Researcher: The target is bacterial shikimate kinase: MIQKKSNIILIGMPGSGKSTVGVILAKTLGMEFVDTDILIQSAENRTLQTIVDNEGHIVLREIEERVLLTVDHKKHIVATGGSAAYSEAAMLHLKEDGIIVFLHADLAALCARIHNYETRGIAKRPEQSFDDLFAERLALYKKYADITILSSEISQDDVVETVIREVEKYDFRAEKS

The starting minibinder is: GIEFTDEQLEDLEEWFDRQFRKYSGGNEAALERLFDLADDLLEVLSDRTARRFRRFRNRAYRRYFRR

Structure prediction before any mutation:
Amino acid sequence: MIQKKSNIILIGMPGSGKSTVGVILAKTLGMEFVDTDILIQSAENRTLQTIVDNEGHIVLREIEERVLLTVDHKKHIVATGGSAAYSEAAMLHLKEDGIIVFLHADLAALCARIHNYETRGIAKRPEQSFDDLFAERLALYKKYADITILSSEISQDDVVETVIREVEKYDFRAEKS
Amino acid sequence: GIEFTDEQLEDLEEWFDRQFRKYSGGNEAALERLFDLADDLLEVLSDRTARRFRRFRNRAYRRYFRR
Repeated sequence: MIQKKSNIILIGMPGSGKSTVGVILAKTLGMEFVDTDILIQSAENRTLQTIVDNEGHIVLREIEERVLLTVDHKKHIVATGGSAAYSEAAMLHLKEDGIIVFLHADLAALCARIHNYETRGIAKRPEQSFDDLFAERLALYKKYADITILSSEISQDDVVETVIREVEKYDFRAEKS
Repeated sequence: GIEFTDEQLEDLEEWFDRQFRKYSGGNEAALERLFDLADDLLEVLSDRTARRFRRFRNRAYRRYFRR
């Protein structure tokens, strides 16, 4: 029996383009789109930054895990927050009906693209540099990814096309409309 | 930048309108994230597509978030 997965799950660092690539993928493939940071902020009725400032990065990760475990969408591009991969339970849950795609931008590209760093609600220790965060998370993204896209030196069009091509190889079946 | 067809852009705008309506009843944090996403999209769209989408984004901001 051919196993059919209906979702594409995007993981990666803040600034890697998960949500923008995700929206573009959704429109290209005729799929719906959801951003799990929107789901978190909706459920909490406060920003990710406010949660981190008031309760810390571990509490934000716990909230994120709870929200991710409720994701039961079909035929969606799911863009996750940069700290989603800290939850093994959430990653295994999303993998049940989704192909996990890691958008791997190098550190220089991420630093150049992230321009509201202090207000994006990045779940990290207060003293942790973005460089340290990158190194810590890279191993987690590689652990859970079904597909890794090296995105730093190619255009967003090229990223989108590459994701589509790689997903087609991985036993993914988007229904044609 | 990324160029959308007219149909793709209409579909994007409709998707955003559905999200804005869903959260317009007091979920300011969700609305803020949606506008952040719209602004991020403006950074990657072609000049032509971005010009049209910016007009939509600015009208939506006045209607749903700041008036």

Modeller: All the structures and binding outcomes here are computed predictions, with nothing measured in an assay.

Researcher: What does W15Y do in the binder's first helix?

Modeller: The variant is expected to bind about as well as the starting design, which stays in place. Binder Trp15 rests against target Phe33 and hydrogen-bonds to its backbone. Tyrosine keeps the packing without that bond, suggesting that the aromatic contact is the more useful part.

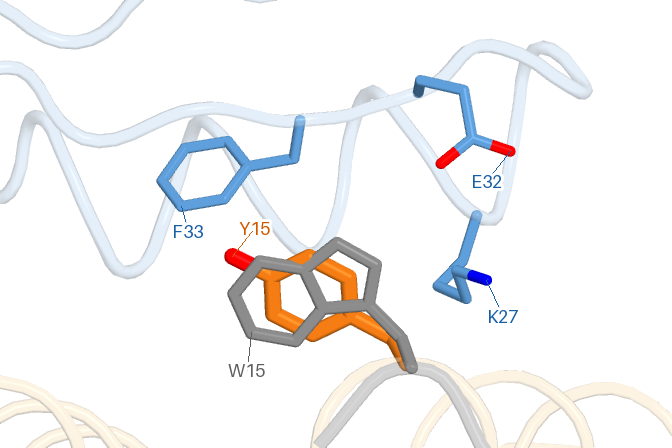
W15Y beside target Lys27, Glu32 and Phe33, with the old side chain gray, the new one orange and target residues blue. Only one of the repeated predictions is pictured each time, with dashes for its possible hydrogen bonds; the text follows the consensus of the predictions, so the two can differ.

Researcher: And R33N, in the second helix?

Modeller: That is expected to be a weaker binder. Binder Arg33 hydrogen-bonds to target Ser19, forms a salt bridge with Asp35 and lies against Ile38. Asparagine makes no lasting contact, probably because it is too short to reach. Binder Leu41 also loses target Val23.

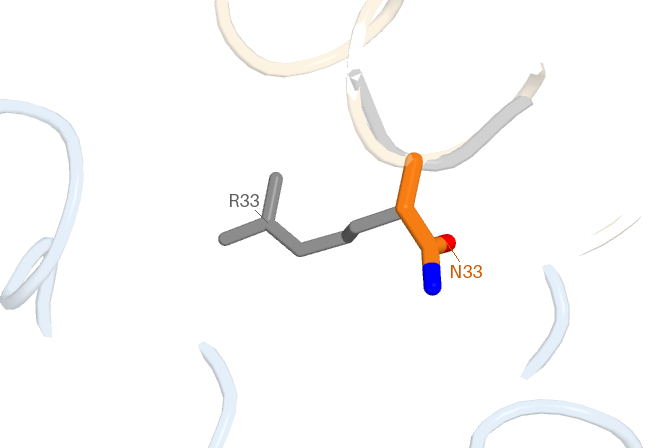
R33N, with the old binder laid onto the new pose and no target residue near enough to draw.

Researcher: What about D11E, Y23F and L37D together?

Modeller: A weaker binder is expected. Binder Leu37 covers target Ser19 and Val23, whereas aspartate there sits beside target Asp35, where the negative charges may repel. Binder Glu11 loses the salt bridge that Asp11 makes with target Lys27, and binder Phe23 keeps target Ile38 but loses Ser42. Any of these could contribute.

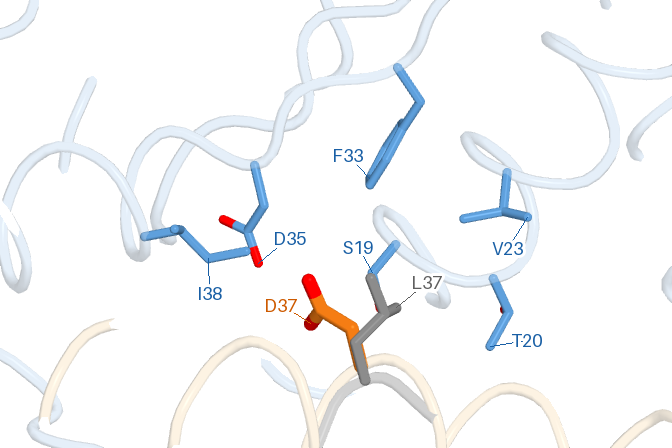
L37D among target Ser19, Val23, Phe33 and Asp35.

Researcher: How does Y23F fare with A29V and L41Y?

Modeller: This variant is expected to be a much weaker binder, and it has no reliable placement on the target. In the starting design, binder Tyr23 meets target Ile38 and Ser42, Ala29 fits against target Gln41, Arg46 and Thr47, and Leu41 covers target Thr20 and Val23. The bulkier valine and tyrosine might crowd their sites, but there are no new contacts to confirm that.

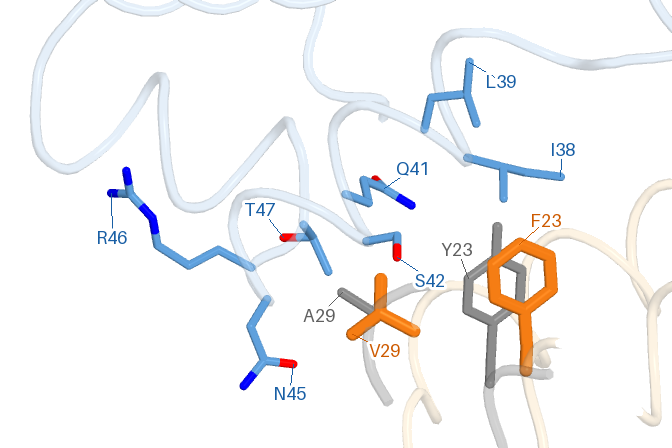
A29V and Y23F near target Ile38, Gln41, Ser42 and Arg46.

Researcher: Suppose the second helix takes R33V, L34A and L37K.

Modeller: Expect a far weaker binder, with no trustworthy bound arrangement. The changes remove the arginine's polar contacts, shorten the leucine that meets target Ile38, and put a charge where another leucine meets target Val23. Lost hydrophobic cover is a plausible cause, though the effects cannot be separated.

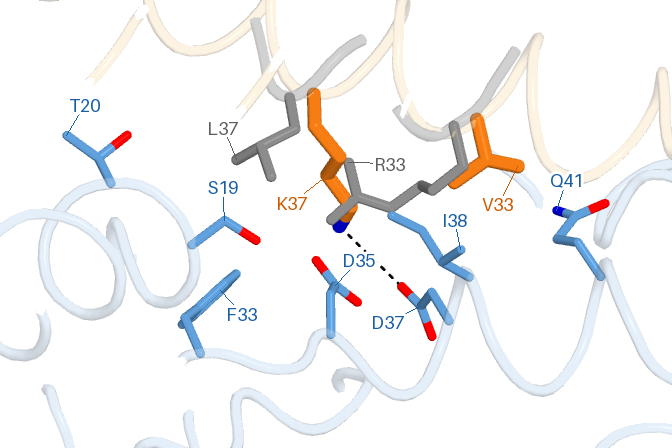
R33V and L37K with target Ser19, Asp35, Asp37 and Ile38.

Researcher: What happens with W15L, N27D and R33E?

Modeller: The predicted binding is much weaker, and the binder's position is uncertain. It gives up its aromatic ring at target Phe33 and gains a charge in the loop that meets target Ser42. Glutamate also reverses the charge that paired with target Asp35, so repulsion may contribute.

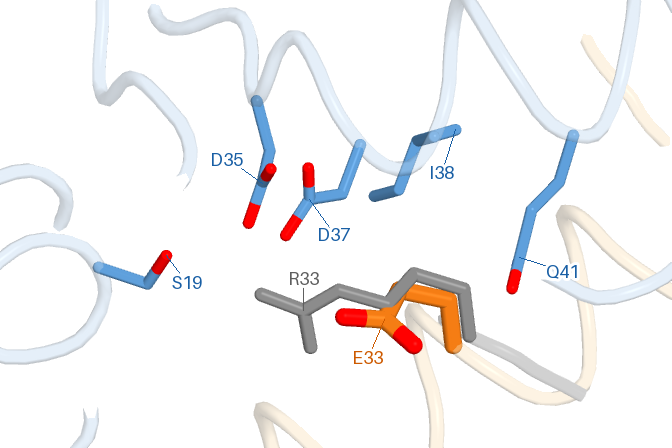
R33E near target Ser19, Asp35, Asp37 and Ile38.

Researcher: And D11S alone, in the first helix?

Modeller: This is expected to be a stronger binder, and it becomes the best design so far. Binder Asp11 lies against target Lys27 and forms a salt bridge with it, while serine offers that lysine a hydrogen bond. A small, neutral polar group appears to suit the site, although the contacts do not explain why it beats a charge pair.

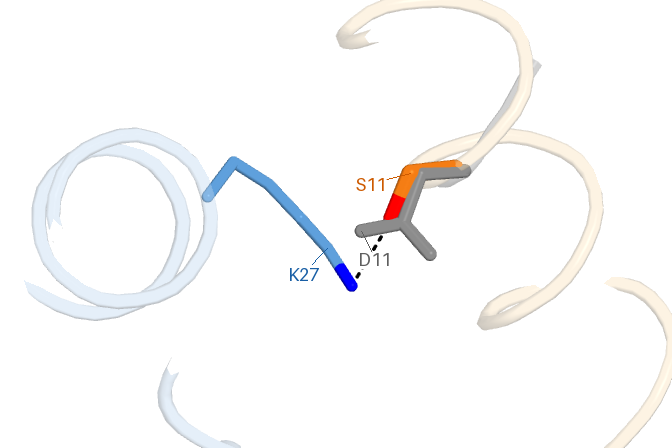
D11S beside target Lys27.

Researcher: With Ser11 carried forward, what does L41Y do?

Modeller: It is expected to make a weaker binder. Binder Leu41, in the second helix, nestles against Thr20, Val23 and Ile24 on a target helix. Tyrosine adds a hydrogen bond to the Thr20 backbone but loses Ile24. Binder Ile2 also loses target Ile24, and binder Leu37 loses target Val23, so the larger ring may disturb the neighboring packing.

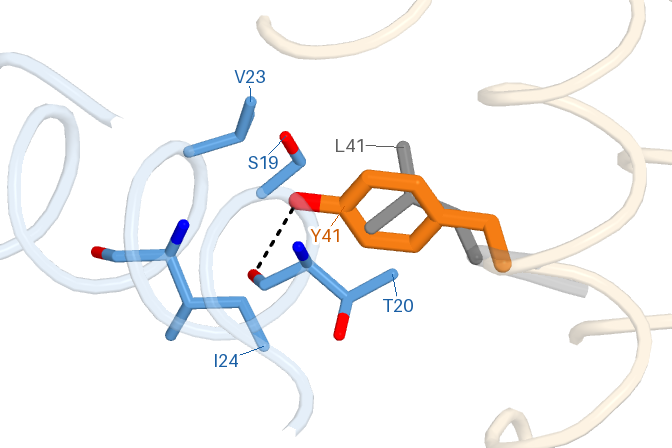
L41Y against target Ser19, Thr20, Val23 and Ile24.

Researcher: How about N27D, R33E and L37A?

Modeller: A much weaker binder is predicted, without a dependable bound structure. In the best design so far, binder Asn27 hydrogen-bonds to target Ser42, Arg33 pairs with target Asp35 and Asp37, and Leu37 covers target Ser19, Thr20 and Val23. Facing those aspartates with an acid while trimming the leucine could spoil both charge matching and packing.

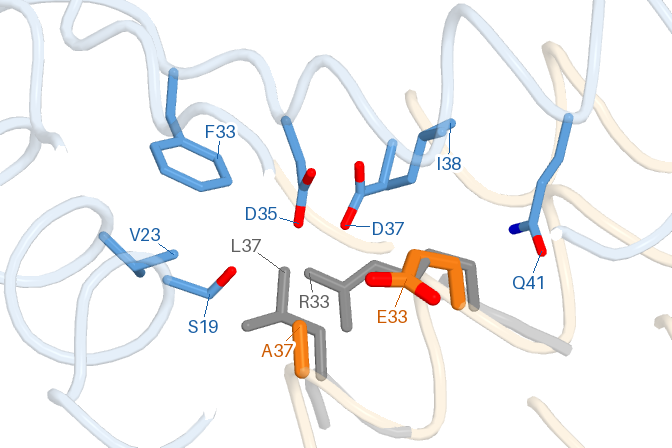
R33E and L37A with target Ser19, Val23, Asp35 and Asp37.

Researcher: What does L37S do by itself?

Modeller: That single change is expected to give a far weaker binder. Serine only grazes target Ser19 and Asp35, leaving behind the leucine's packing on Ser19, Thr20 and Val23. Binder Arg33 loses its bond to target Ser19, and binder Leu41 loses target Val23. I infer that Leu37 is a hydrophobic anchor that also steadies its neighbors.

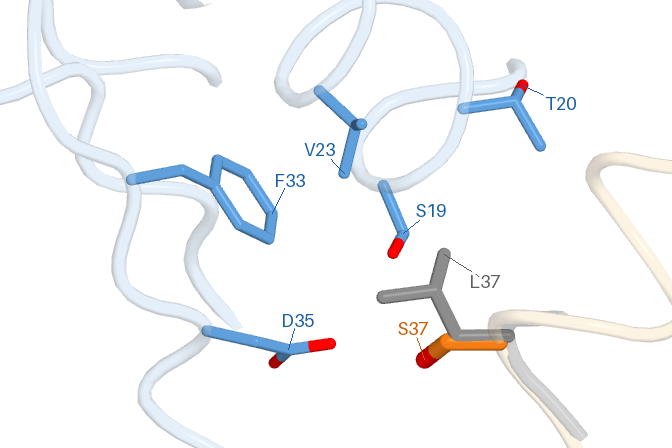
L37S among target Ser19, Thr20, Val23 and Asp35.

Researcher: And L12D, A30P and E32K?

Modeller: The variant is expected to be a comparable binder, so the best design so far stays. Binder Asp12 settles against target Lys27, which the leucine only brushes. Binder Pro30 keeps alanine's contact with target Ser42 and adds Gln41, while Lys32 gives up glutamate's faint touch on target Thr47. Binder Asn27 trades the backbone of target Ser42 for that of Asn45, and binder Arg33 loses its bond to target Ser19. The gains and losses may cancel.

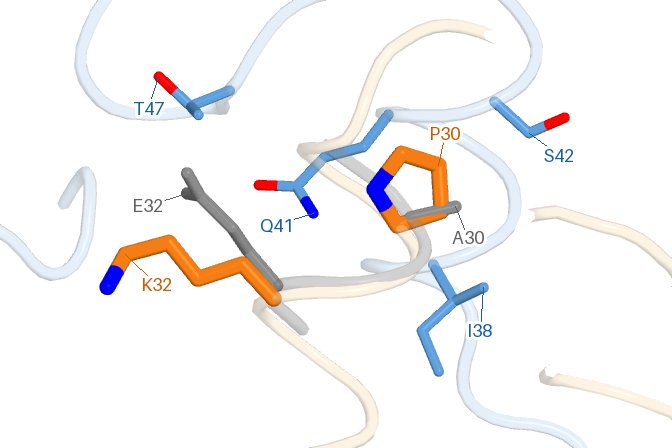
A30P and E32K near target Ile38, Gln41, Ser42 and Thr47.

Researcher: What comes of I2L, W15L and R33E?

Modeller: They are expected to produce a much weaker binder. Binder Glu33 still meets target Ile38 and gains a hydrogen bond to Gln41, but it faces like charges at Asp35 and Asp37, where arginine forms salt bridges. Binder Leu15 scarcely reaches target Phe33. Binder Leu2 keeps target Ile24 and Asp157 and adds Gln156, so the charge reversal and the missing ring look the likelier causes.

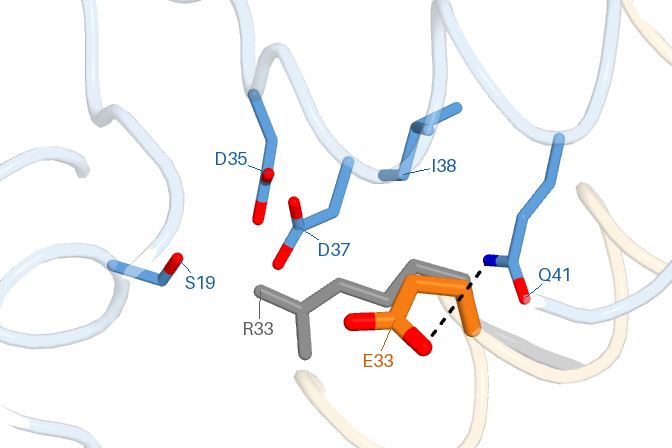
R33E beside target Asp35, Asp37, Ile38 and Gln41.

Researcher: What if the changes are Q8E, N27D and L41E?

Modeller: The expectation is a weaker binder. Binder Glu41 hydrogen-bonds to target Thr20 but abandons the leucine's hydrophobic partners, Val23 and Ile24. Binder Glu8, replacing a glutamine with little contact, brings a like charge near target Asp157. Binder Asp27 still bonds to target Ser42, though no longer to its backbone, and binder Ser11 loses its bond to target Lys27. The new polar contacts seem not to repay these costs.

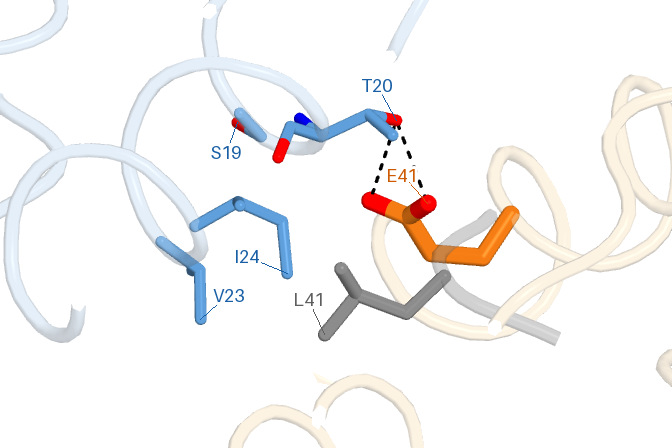
L41E against target Ser19, Thr20, Val23 and Ile24.

Researcher: How does S11E compare?

Modeller: It is expected to be a weaker binder than the serine version. The hydrogen bond to target Lys27 disappears, and glutamate hardly touches the lysine despite its opposite charge. Its longer side chain may place the acid poorly.

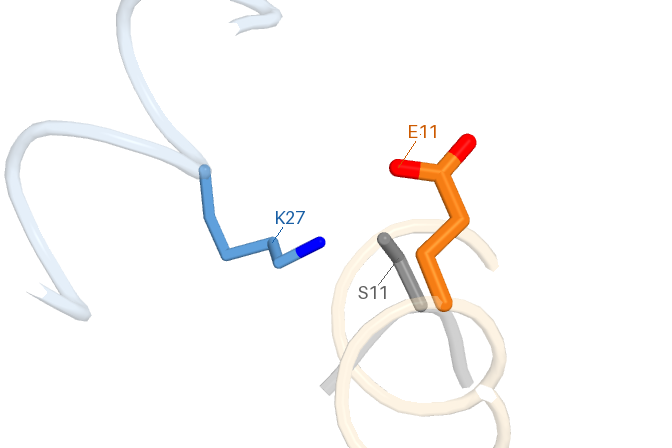
S11E beside target Lys27.

Researcher: What about W15Y, A29P and R33M?

Modeller: Together they are expected to give a stronger binder, and all three join Ser11 in the best design so far. Binder Met33 gives up arginine's salt bridges and hydrogen bond, but keeps packing against target Asp37 and Ile38 and extends to Gln41 and Leu48. Binder Pro29 retains alanine's contacts, including the backbone hydrogen bond to target Gln41, and adds Asn45. Proline often suits the start of a helix, as here. Binder Tyr15 stays on target Phe33, which binder Leu37 now reaches too. Since W15Y alone is about neutral, the gain may come from the other changes, but neither is isolated.

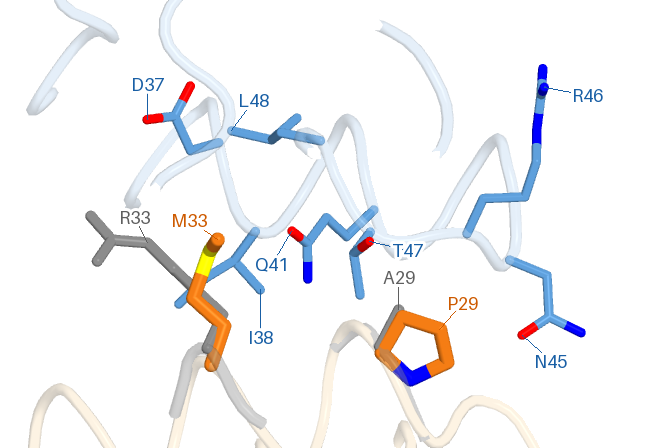
R33M and A29P with target Asp37, Ile38, Gln41, Asn45 and Leu48.

Researcher: From there, what do F4Y, L37F and D40N do?

Modeller: The result is expected to be a far weaker binder. Binder Phe37 keeps target Ser19 and Phe33 but loses Val23, suggesting that shape matters here as well as hydrophobicity. In the binder's opening loop, Tyr4 only skims target Ile24 and Lys27, where Phe4 packs. Binder position 40 has little contact either way, and binder Leu12 loses target Lys27. No one change can take the blame.

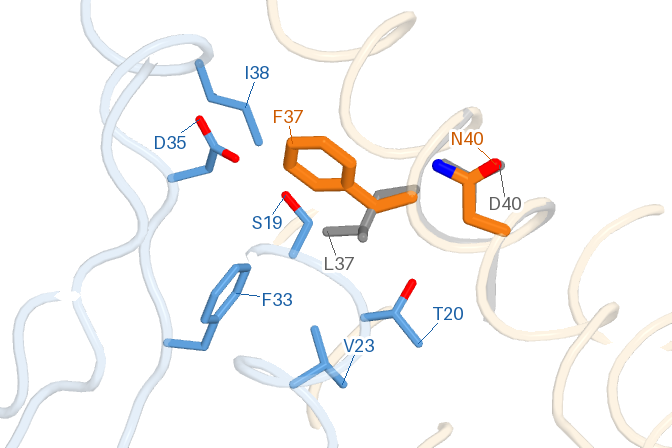
L37F and D40N near target Ser19, Thr20, Val23 and Phe33.

Researcher: And Y23F, G26T and M33N?

Modeller: That variant is predicted to be a weaker binder. Binder Asn33 retains only a faint touch on target Gln41 in place of methionine's broad packing, echoing R33N. Binder Phe23 keeps target Ile38 and Ser42, while Thr26 loses glycine's slight contact with target Asn45. Nearby, binder Asn27 and Pro29 lose their hydrogen bonds to target Ser42 and Gln41, so the turn between the binder's helices may have shifted.

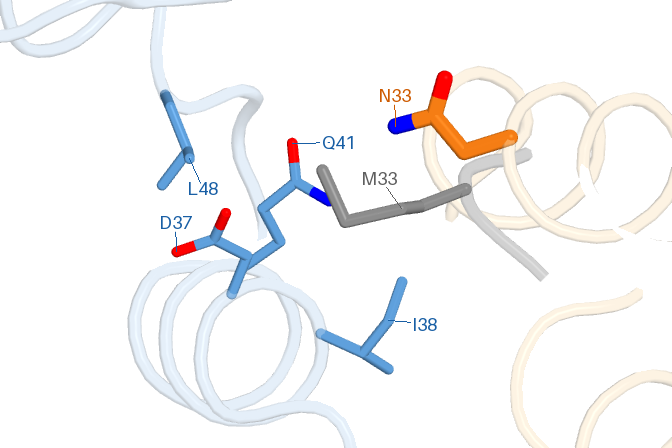
M33N among target Asp37, Ile38, Gln41 and Leu48.

Researcher: What happens with F4L, T49N and R63K?

Modeller: A stronger binder is expected, and these changes are kept. Binder Leu4 only brushes target Ile24 and Thr28, giving up phenylalanine's packing on Ile24 and Lys27. Positions 49 and 63, in the binder's third helix, have no stable target contact before or after. The backbone of binder Gly1 gains a hydrogen bond to target Asp157, and binder Leu12 and Tyr15 reach target Val23. However, binder Ile2 loses target Asp157, and Leu37 loses target Val23 and Phe33, so the contacts do not clearly explain the gain.

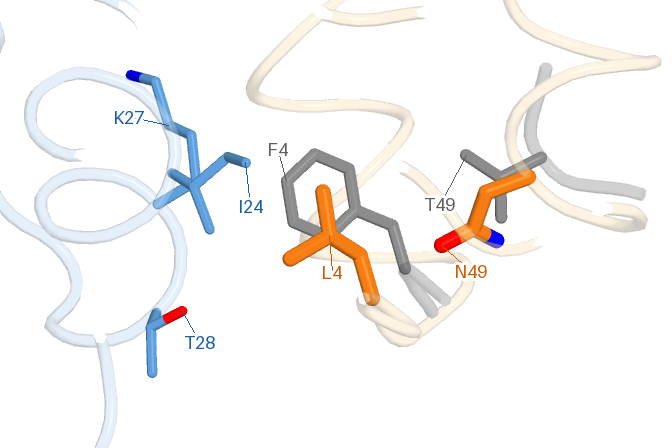
F4L and T49N, with target Ile24, Lys27 and Thr28.

Researcher: Which design is best overall?

Modeller: The one carrying F4L, D11S, W15Y, A29P, R33M, T49N and R63K. It is expected to be a much stronger binder than the start, and its interface is predicted with confidence. Its sequence is: GIELTDEQLESLEEYFDRQFRKYSGGNEPALEMLFDLADDLLEVLSDRNARRFRRFRNRAYRKYFRR

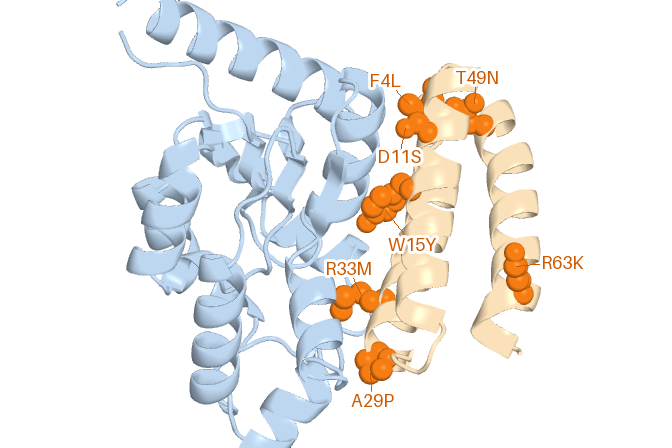
The whole final complex, with the target pale blue, the binder pale orange and side chains that differ from the start as orange spheres.

Researcher: So what does this target want from a binder?

Modeller: The predictions favor a hydrophobic face on the binder's second helix. Leucines at 37 and 41 cover the target helix bearing Ser19, Thr20, Val23 and Ile24, and every variant replacing either fares worse. Binder position 33 favors a long side chain that reaches target Ile38, alongside binder Leu34. Methionine serves in the best design, and arginine also fits.

Around the binder's turn, the favored design has Tyr23 and Asn27 against target Ser42, with Pro29 meeting target Gln41 and the loop from Asn45 to Thr47, though none of these is examined alone. On the binder's first helix, the predictions prefer serine at 11 for target Lys27 and accept tryptophan or tyrosine at 15 for target Phe33, while Arg18 pairs with target Glu32.

They argue against short side chains at binder positions 33 and 37, acids facing target Asp35 and Asp37, and aromatic rings in place of Leu37 or Leu41, even where a new hydrogen bond is on offer.